User: The target is a bacterial four helix bundle protein.

Target sequence: MSRDYKKLKVWEVSHNLVIKVYKVTKKFPQSEWLGLISQMRRSAVSIPANIVEGAGRKSQKEYLHFLQTALSSANELDYYIYLVKELEFIQNETYEELKKDTQQIIKMLQGLIYRINKDLIADG

Starting minibinder sequence: EELSEDLEDYLDGFVDYFIFHDDDEEEMRSFFEEYAKENGLEDLKEVFYSKAIDEFKERQAERKAAQ

In silico complex, binder last:
Amino acid sequence: MSRDYKKLKVWEVSHNLVIKVYKVTKKFPQSEWLGLISQMRRSAVSIPANIVEGAGRKSQKEYLHFLQTALSSANELDYYIYLVKELEFIQNETYEELKKDTQQIIKMLQGLIYRINKDLIADG
Amino acid sequence: EELSEDLEDYLDGFVDYFIFHDDDEEEMRSFFEEYAKENGLEDLKEVFYSKAIDEFKERQAERKAAQ
Repeated sequence: MSRDYKKLKVWEVSHNLVIKVYKVTKKFPQSEWLGLISQMRRSAVSIPANIVEGAGRKSQKEYLHFLQTALSSANELDYYIYLVKELEFIQNETYEELKKDTQQIIKMLQGLIYRINKDLIADG
Repeated sequence: EELSEDLEDYLDGFVDYFIFHDDDEEEMRSFFEEYAKENGLEDLKEVFYSKAIDEFKERQAERKAAQ
């Protein structure tokens, strides 16, 4: 079985979100580079990075673990997107776009995780 | 009957699974029937399944065209 992460829509959407986060955070005050900007970028990159790592695993349990880590990172990013909107670093239009993308990823990951869990229960 | 945006996103995750694992249509239908029952979505199961199959076939066709 070939496990090509590029077949996954959740990877494609999360990859595109990383690019958006980098473009948006370029406009943030440079005083935030070692704090908020760094944390936002790390949480964003962690999403597709963990999807890629999980896709390379032979074990469904390991695959699930990496997807759960990606989900956790997506939830963290969702908070940062809300925070930077509240701090007025981004306008509402940008907030709504980033939030929609992040929420889409969260739901896609939840669906994928749910389905994999059914495999593990059935094999148990 | 229409699926909420949240349910459509969740469904996209299911389709990712089926694409990645090359599941057949029978396996997909069995999963969606069980999912609908377990989550109180019996009224939506045919809409849910129909949208999932359409998305699966559409993504398979797109991947073939890109090769």

Expert: Every structure and outcome here is a computed prediction, with no lab measurement behind it.

User: Putting glutamate in place of Tyr10, tyrosine in place of Phe14 and tyrosine in place of Arg59 in the binder would impair recognition of the target. True?

Expert: True, predicted recognition is severely impaired. In the starting binder, Tyr10 lies against target Lys107 and Gln110, Phe14 against target Gly111 and Tyr114, and Arg59 against target Lys9. The variant cannot be placed reliably, so its contacts are unknown and no single mutation can be blamed. The starting design remains the template.

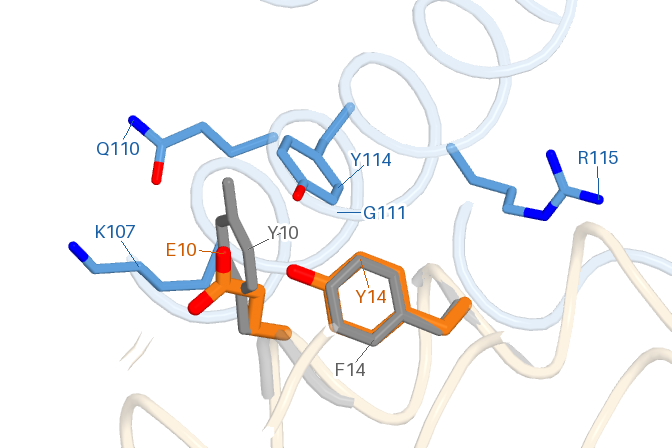
Glutamate in place of Tyr10 and tyrosine in place of Phe14 near target Lys107, Gly111 and Tyr114, with old side chains gray, new ones orange and target residues blue. Here and below, any dashes link polar atoms that lie close in one sampled model; some don't hold up in repeat predictions, and the text doesn't count them.

User: Up, down or flat: how does tyrosine in place of His21 affect binding?

Expert: Up, in the prediction. His21, on the binder's first helix, hydrogen-bonds to target Gln60. Tyrosine keeps that bond and also rests against Gln60 and target Tyr63, although binder Phe18 loses touch with target Arg115. The larger ring probably helps by covering more surface. This variant becomes the template.

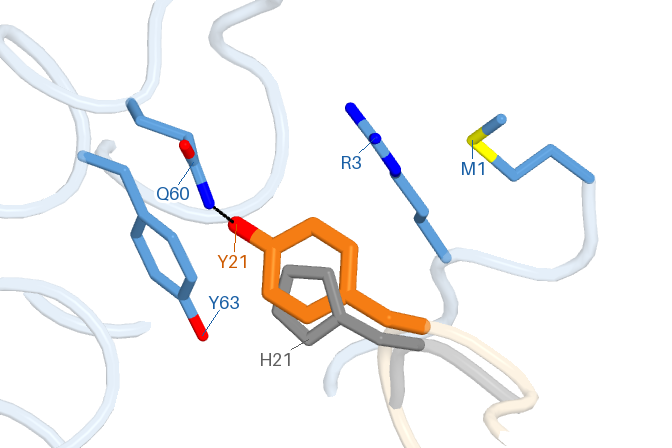
Tyrosine in place of His21, with target Arg3, Gln60 and Tyr63.

User: With glutamate in place of Asp9 and glutamine in place of Asn39, the variant binds about as well as the template. True or false?

Expert: False; it is predicted to bind worse. Glu9 keeps aspartate's contacts with target Gln104 and Lys107 and adds a salt bridge to that lysine. Position 39, on the binder's second helix, only grazes target Tyr114 before and after. These contacts don't explain the decline, and neither mutation is kept.

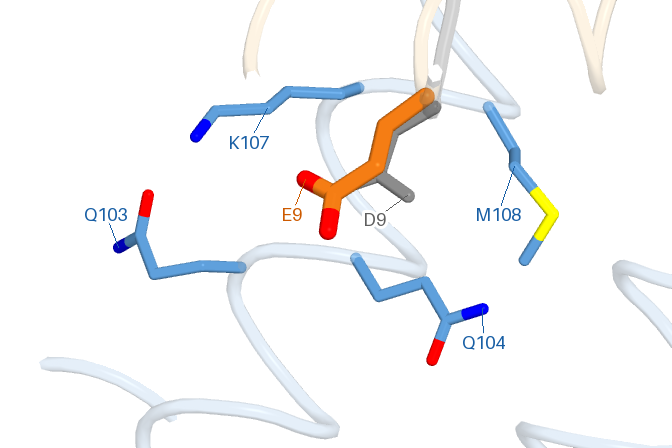
Glutamate in place of Asp9, with target Gln104 and Lys107.

User: Is tryptophan in place of Asp9 an upgrade?

Expert: No, more of a predicted sidegrade. Tryptophan still meets target Gln104 and Lys107 and extends to Lys100 and Gln103. Those side chains are polar and flexible, so they may offer a large aromatic ring little reward. Asp9 stays.

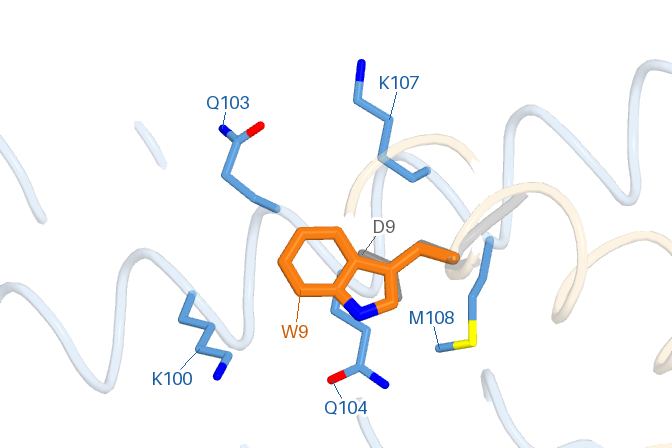
Tryptophan in place of Asp9, with target Lys100, Gln103, Gln104 and Lys107.

User: I'm thinking about aspartate in place of Glu34. Worth it?

Expert: Not for binding; no change is expected. Glu34 reaches from the binder's second helix to form a salt bridge with target Lys118, while the shorter aspartate makes no lasting contact. That bridge seems dispensable, though the template keeps Glu34.

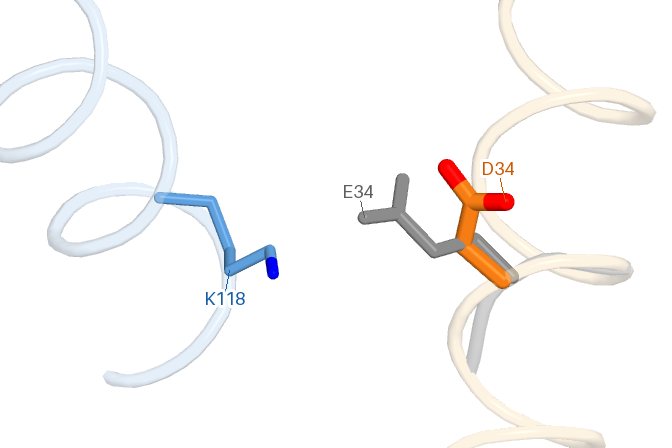
Aspartate in place of Glu34, with target Lys118.

User: Methionine in place of Phe20 would impair recognition. True?

Expert: Not true; recognition is predicted to improve. Phe20, late in the binder's first helix, touches target Arg3, Leu8, Ala55 and Tyr63, whereas methionine touches Arg3, Asp4 and Leu8. Binder Tyr21 leaves target Tyr63 and gains a hydrogen bond to Arg3, binder Asn39 gains one to target Tyr114, and binder Tyr10 loses its contact with target Lys107 and its hydrogen bond to Gln110. A flexible side chain may let the interface settle more comfortably. Met20 joins the template.

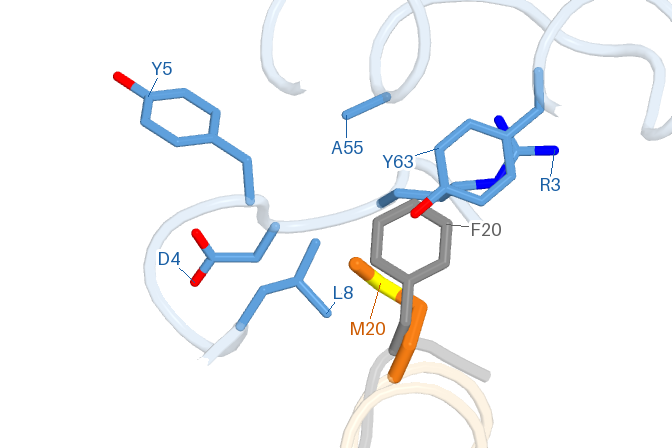
Methionine in place of Phe20, with target Arg3, Asp4, Leu8, Ala55 and Tyr63.

User: Up, down or flat for isoleucine in place of Tyr10 together with leucine in place of Asp12?

Expert: Predicted binding goes up. On the binder's first helix, Tyr10 lies against target Gln110 and Gly111, while isoleucine meets Lys107. Asp12 touches target Met108 and forms a salt bridge with Lys9; leucine keeps only the Met108 contact. Binder Asp9 also gains a hydrogen bond to target Gln104. Leucine plausibly suits a nonpolar methionine better than a carboxylate does, but the two mutations' effects can't be separated. Both are carried forward.

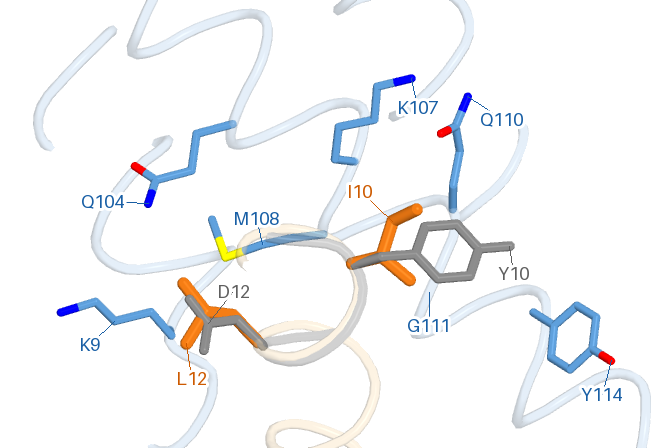
Isoleucine in place of Tyr10 and leucine in place of Asp12, with target Lys9, Lys107, Met108 and Gln110.

User: A variant with alanine in place of Ser30 and the template bind about equally. True or false?

Expert: True, about equally as modelled. Neither residue makes a consistent target contact from this spot on the binder's second helix. Alanine generally favors helices, but no benefit shows here, so Ser30 remains.

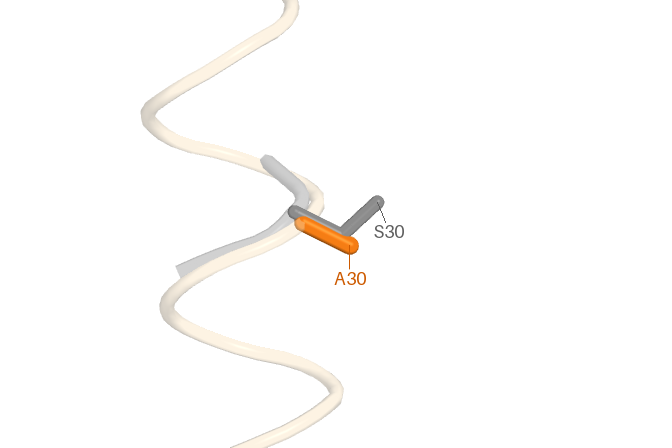
Alanine in place of Ser30, with no target residue close enough to draw.

User: Is lysine in place of Glu62 an upgrade?

Expert: No, the prediction makes it a sidegrade. This position on the binder's third helix doesn't engage the target with either side chain, which is probably why reversing its charge matters little. Glu62 stays.

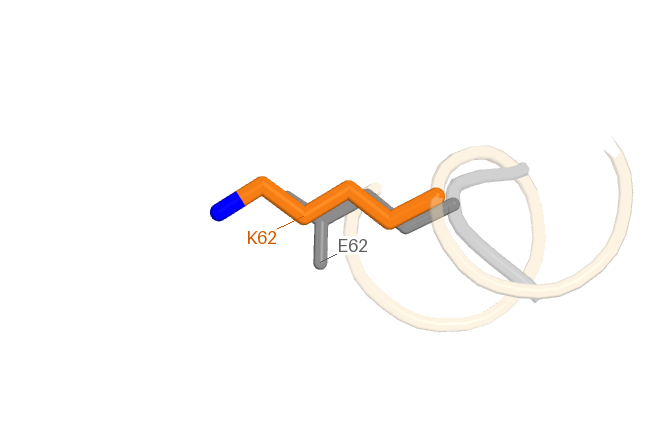
Lysine in place of Glu62, with no target residue near enough to show.

User: How about glutamine in place of Arg59? Worth it?

Expert: Not for binding, which is expected to hold level. Arg59, also on the third helix, leans on target Lys9, while glutamine only brushes Lys7 and Lys9. Binder Arg63 also no longer sits close to the similarly charged target Lys7. Lost contact and relieved repulsion may cancel, or both may be minor. The template is unchanged.

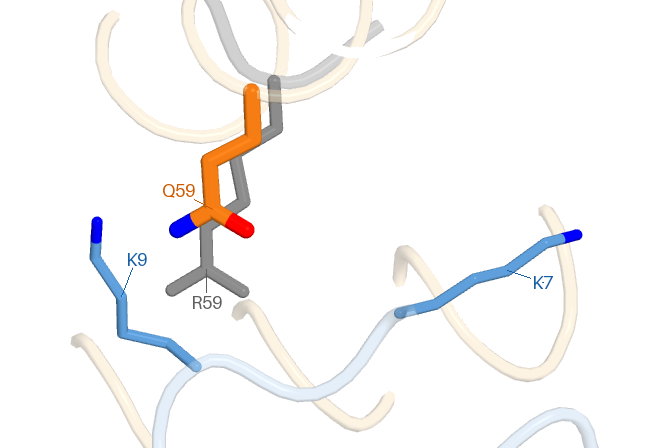
Glutamine in place of Arg59, with target Lys7 and Lys9.

User: Tyrosine in place of Phe14, this time alone, would impair recognition. True?

Expert: True, and the predicted loss is large. Both rings sit against target Gly111 and Tyr114, and binder Arg59 even gains a hydrogen bond to the backbone of target Lys7, so the contacts alone don't account for it. The added hydroxyl may be crowded, or buried without a partner. It could also have contributed to the first variant's decline. Phe14 stays.

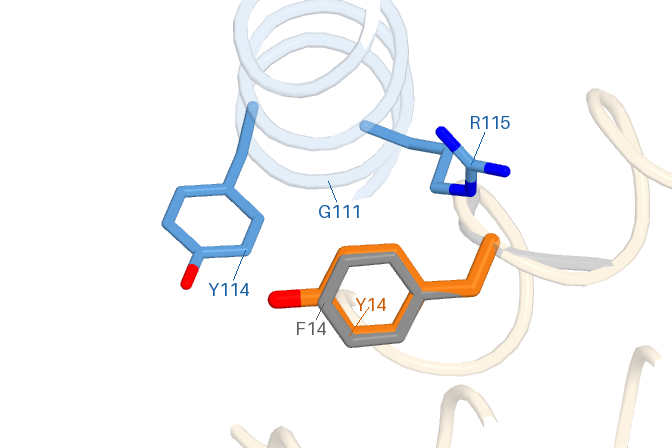
Tyrosine in place of Phe14, with target Gly111, Tyr114 and Arg115.

User: Up, down or flat: what does serine in place of Gly13 do to binding?

Expert: Down sharply, by prediction. Gly13, in the binder's first helix, lightly touches target Met108, Gly111 and Leu112, and the serine variant has no dependable bound arrangement. The two helices probably approach so closely here that even a small side chain gets in the way. The template keeps glycine.

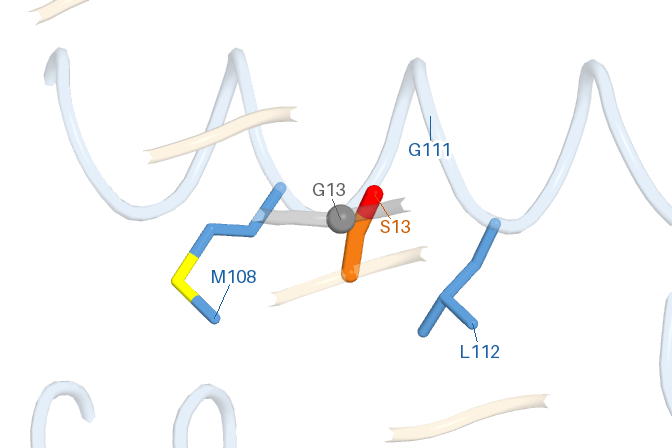
Serine in place of Gly13, with target Met108, Gly111 and Leu112.

User: Aspartate in place of Met20 plus leucine in place of Glu34 leaves binding about equal. True or false?

Expert: False; computed binding is worse. Asp20 retains methionine's contacts with target Arg3 and Leu8 and adds a salt bridge to Arg3, while binder Tyr21 settles against target Gln60. Leu34 touches target Lys118 but cannot form glutamate's salt bridge. Losing that bridge is harmless in the Asp34 variant, so a charge beside the nonpolar target Leu8 is a plausible cause, though neither mutation is isolated. Both are dropped.

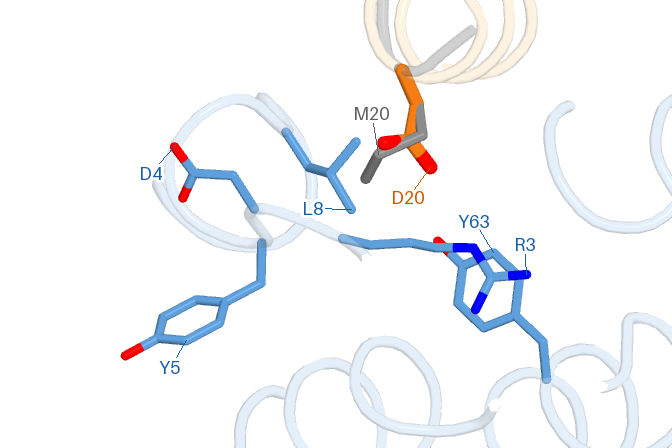
Aspartate in place of Met20, with target Arg3, Asp4 and Leu8.

User: Is phenylalanine in place of Tyr35 an upgrade?

Expert: No, it is modelled as a sidegrade. Either ring rests on target Tyr114 from the binder's second helix, suggesting that the hydroxyl contributes little. Tyr35 is retained.

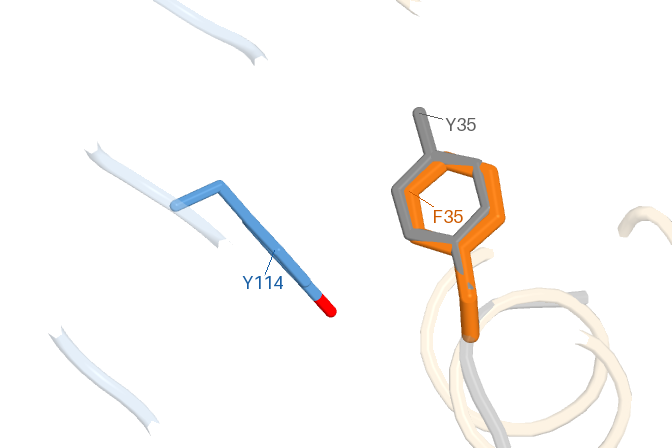
Phenylalanine in place of Tyr35, with target Tyr114.

User: Next is lysine in place of Asp6. Worth it?

Expert: Probably not; binding is predicted to fall. Asp6, early in the binder's first helix, forms a salt bridge with target Lys107. Lysine still touches that residue but replaces an attractive pair with two positive charges, which likely explains the loss. Asp6 stays.

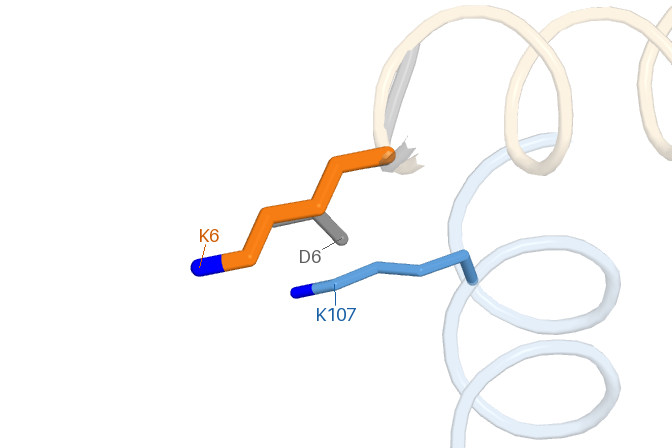
Lysine in place of Asp6, with target Lys107.

User: Asparagine in place of Asp16 would impair recognition. True?

Expert: True, predicted recognition is far poorer. Asp16, on the first helix, touches target Leu8 and Lys9 and hydrogen-bonds to the backbone of Lys9 and Val10. Asparagine keeps those bonds and touches target Leu8, Val10 and Leu112. Binder Arg59 adds a hydrogen bond to the backbone of target Lys7 and a salt bridge to target Glu12. With so much preserved, the missing charge is the likely cause, since a carboxylate accepts hydrogen bonds from backbone NH groups more strongly than an amide does. Asp16 remains.

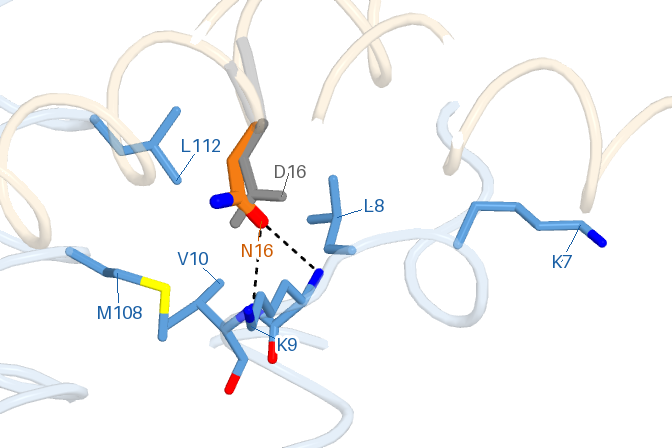
Asparagine in place of Asp16, with target Leu8, Lys9, Val10 and Leu112.

User: Up, down or flat for glutamine in place of Leu7, glutamine in place of Met20 and isoleucine in place of Asp23?

Expert: Up, according to the prediction. Gln20 keeps methionine's contacts with target Arg3 and Leu8 and reaches Tyr63 with a hydrogen bond. Binder position 7 has no stable target contact either way. In the loop after the first helix, Asp23 skims target Arg115 and isoleucine loses that touch, while binder Glu27 gains a salt bridge to the same arginine. The new polar links may be responsible, but no mutation can be credited alone. All three enter the template.

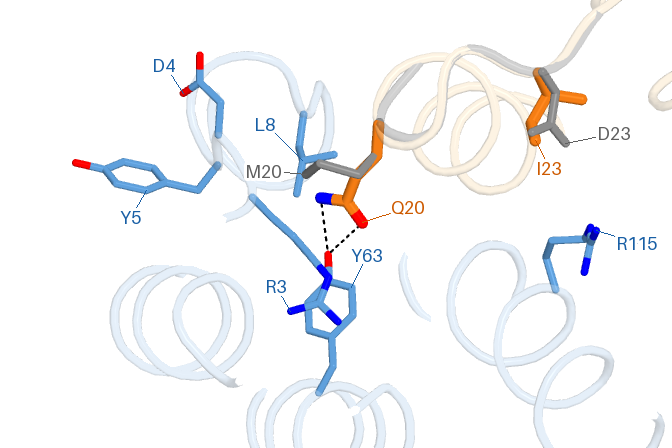
Glutamine in place of Met20 and isoleucine in place of Asp23, with target Arg3, Leu8, Tyr63 and Arg115.

User: With isoleucine in place of Glu34, the variant and the template bind about equally. True or false?

Expert: True, predicted binding is about equal. The salt bridge to target Lys118 gives way to a glancing contact, again without evident cost, perhaps because binder Glu38 also pairs with that lysine. Glu34 stays.

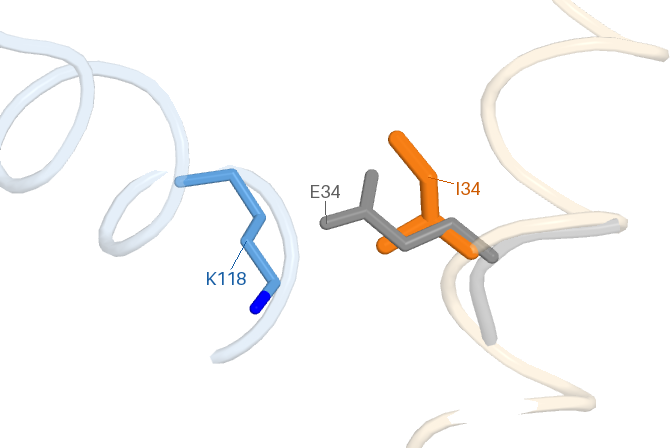
Isoleucine in place of Glu34, with target Lys118.

User: Which design is best overall?

Expert: The current template, which carries Gln7, Ile10, Leu12, Gln20, Tyr21 and Ile23. It is predicted to bind far better than the starting design, with a confidently modelled interface.

Final sequence: EELSEDQEDILLGFVDYFIQYDIDEEEMRSFFEEYAKENGLEDLKEVFYSKAIDEFKERQAERKAAQ

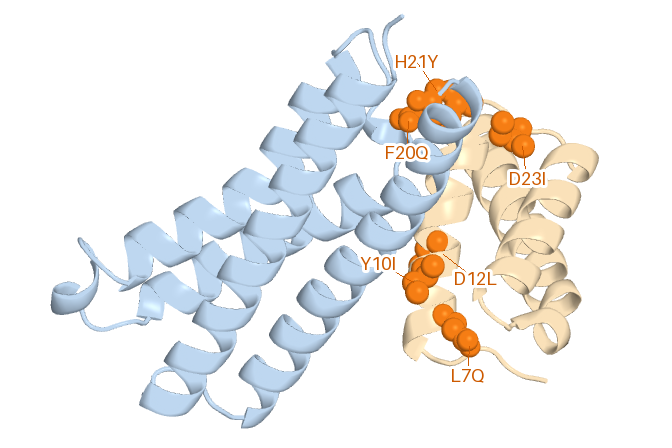
The whole final complex, with the target pale blue, the binder pale orange and side chains that differ from the start as orange spheres.

User: What does this target want from a binder?

Expert: The predictions favor a closely fitting first helix built around three sensitive binder positions: glycine at 13 facing target Met108, Gly111 and Leu112, phenylalanine at 14 against target Gly111 and Tyr114, and a charged aspartate at 16 bonding to the backbone of target Lys9 and Val10. They also favor an acid at 6 for target Lys107, tyrosine at 21 beside target Gln60, and a flexible, uncharged methionine or glutamine at 20 near target Arg3 and Leu8. Aliphatic side chains at 10 and 12 are favored as a pair.

Binder Tyr17, Phe31 and Glu38 contact the target's stretch from Leu112 to Asp119, but their importance is untested. Binder positions 30, 34, 35, 59 and 62 tolerate the single mutations tried, and extra contacts at 9 bring no predicted gain.

The predictions argue most strongly against serine at 13, tyrosine at 14 and asparagine at 16, however conservative those look. They also disfavor lysine at 6, Glu9 combined with Gln39, and Asp20 combined with Leu34, even though each of those pairs brings a new salt bridge.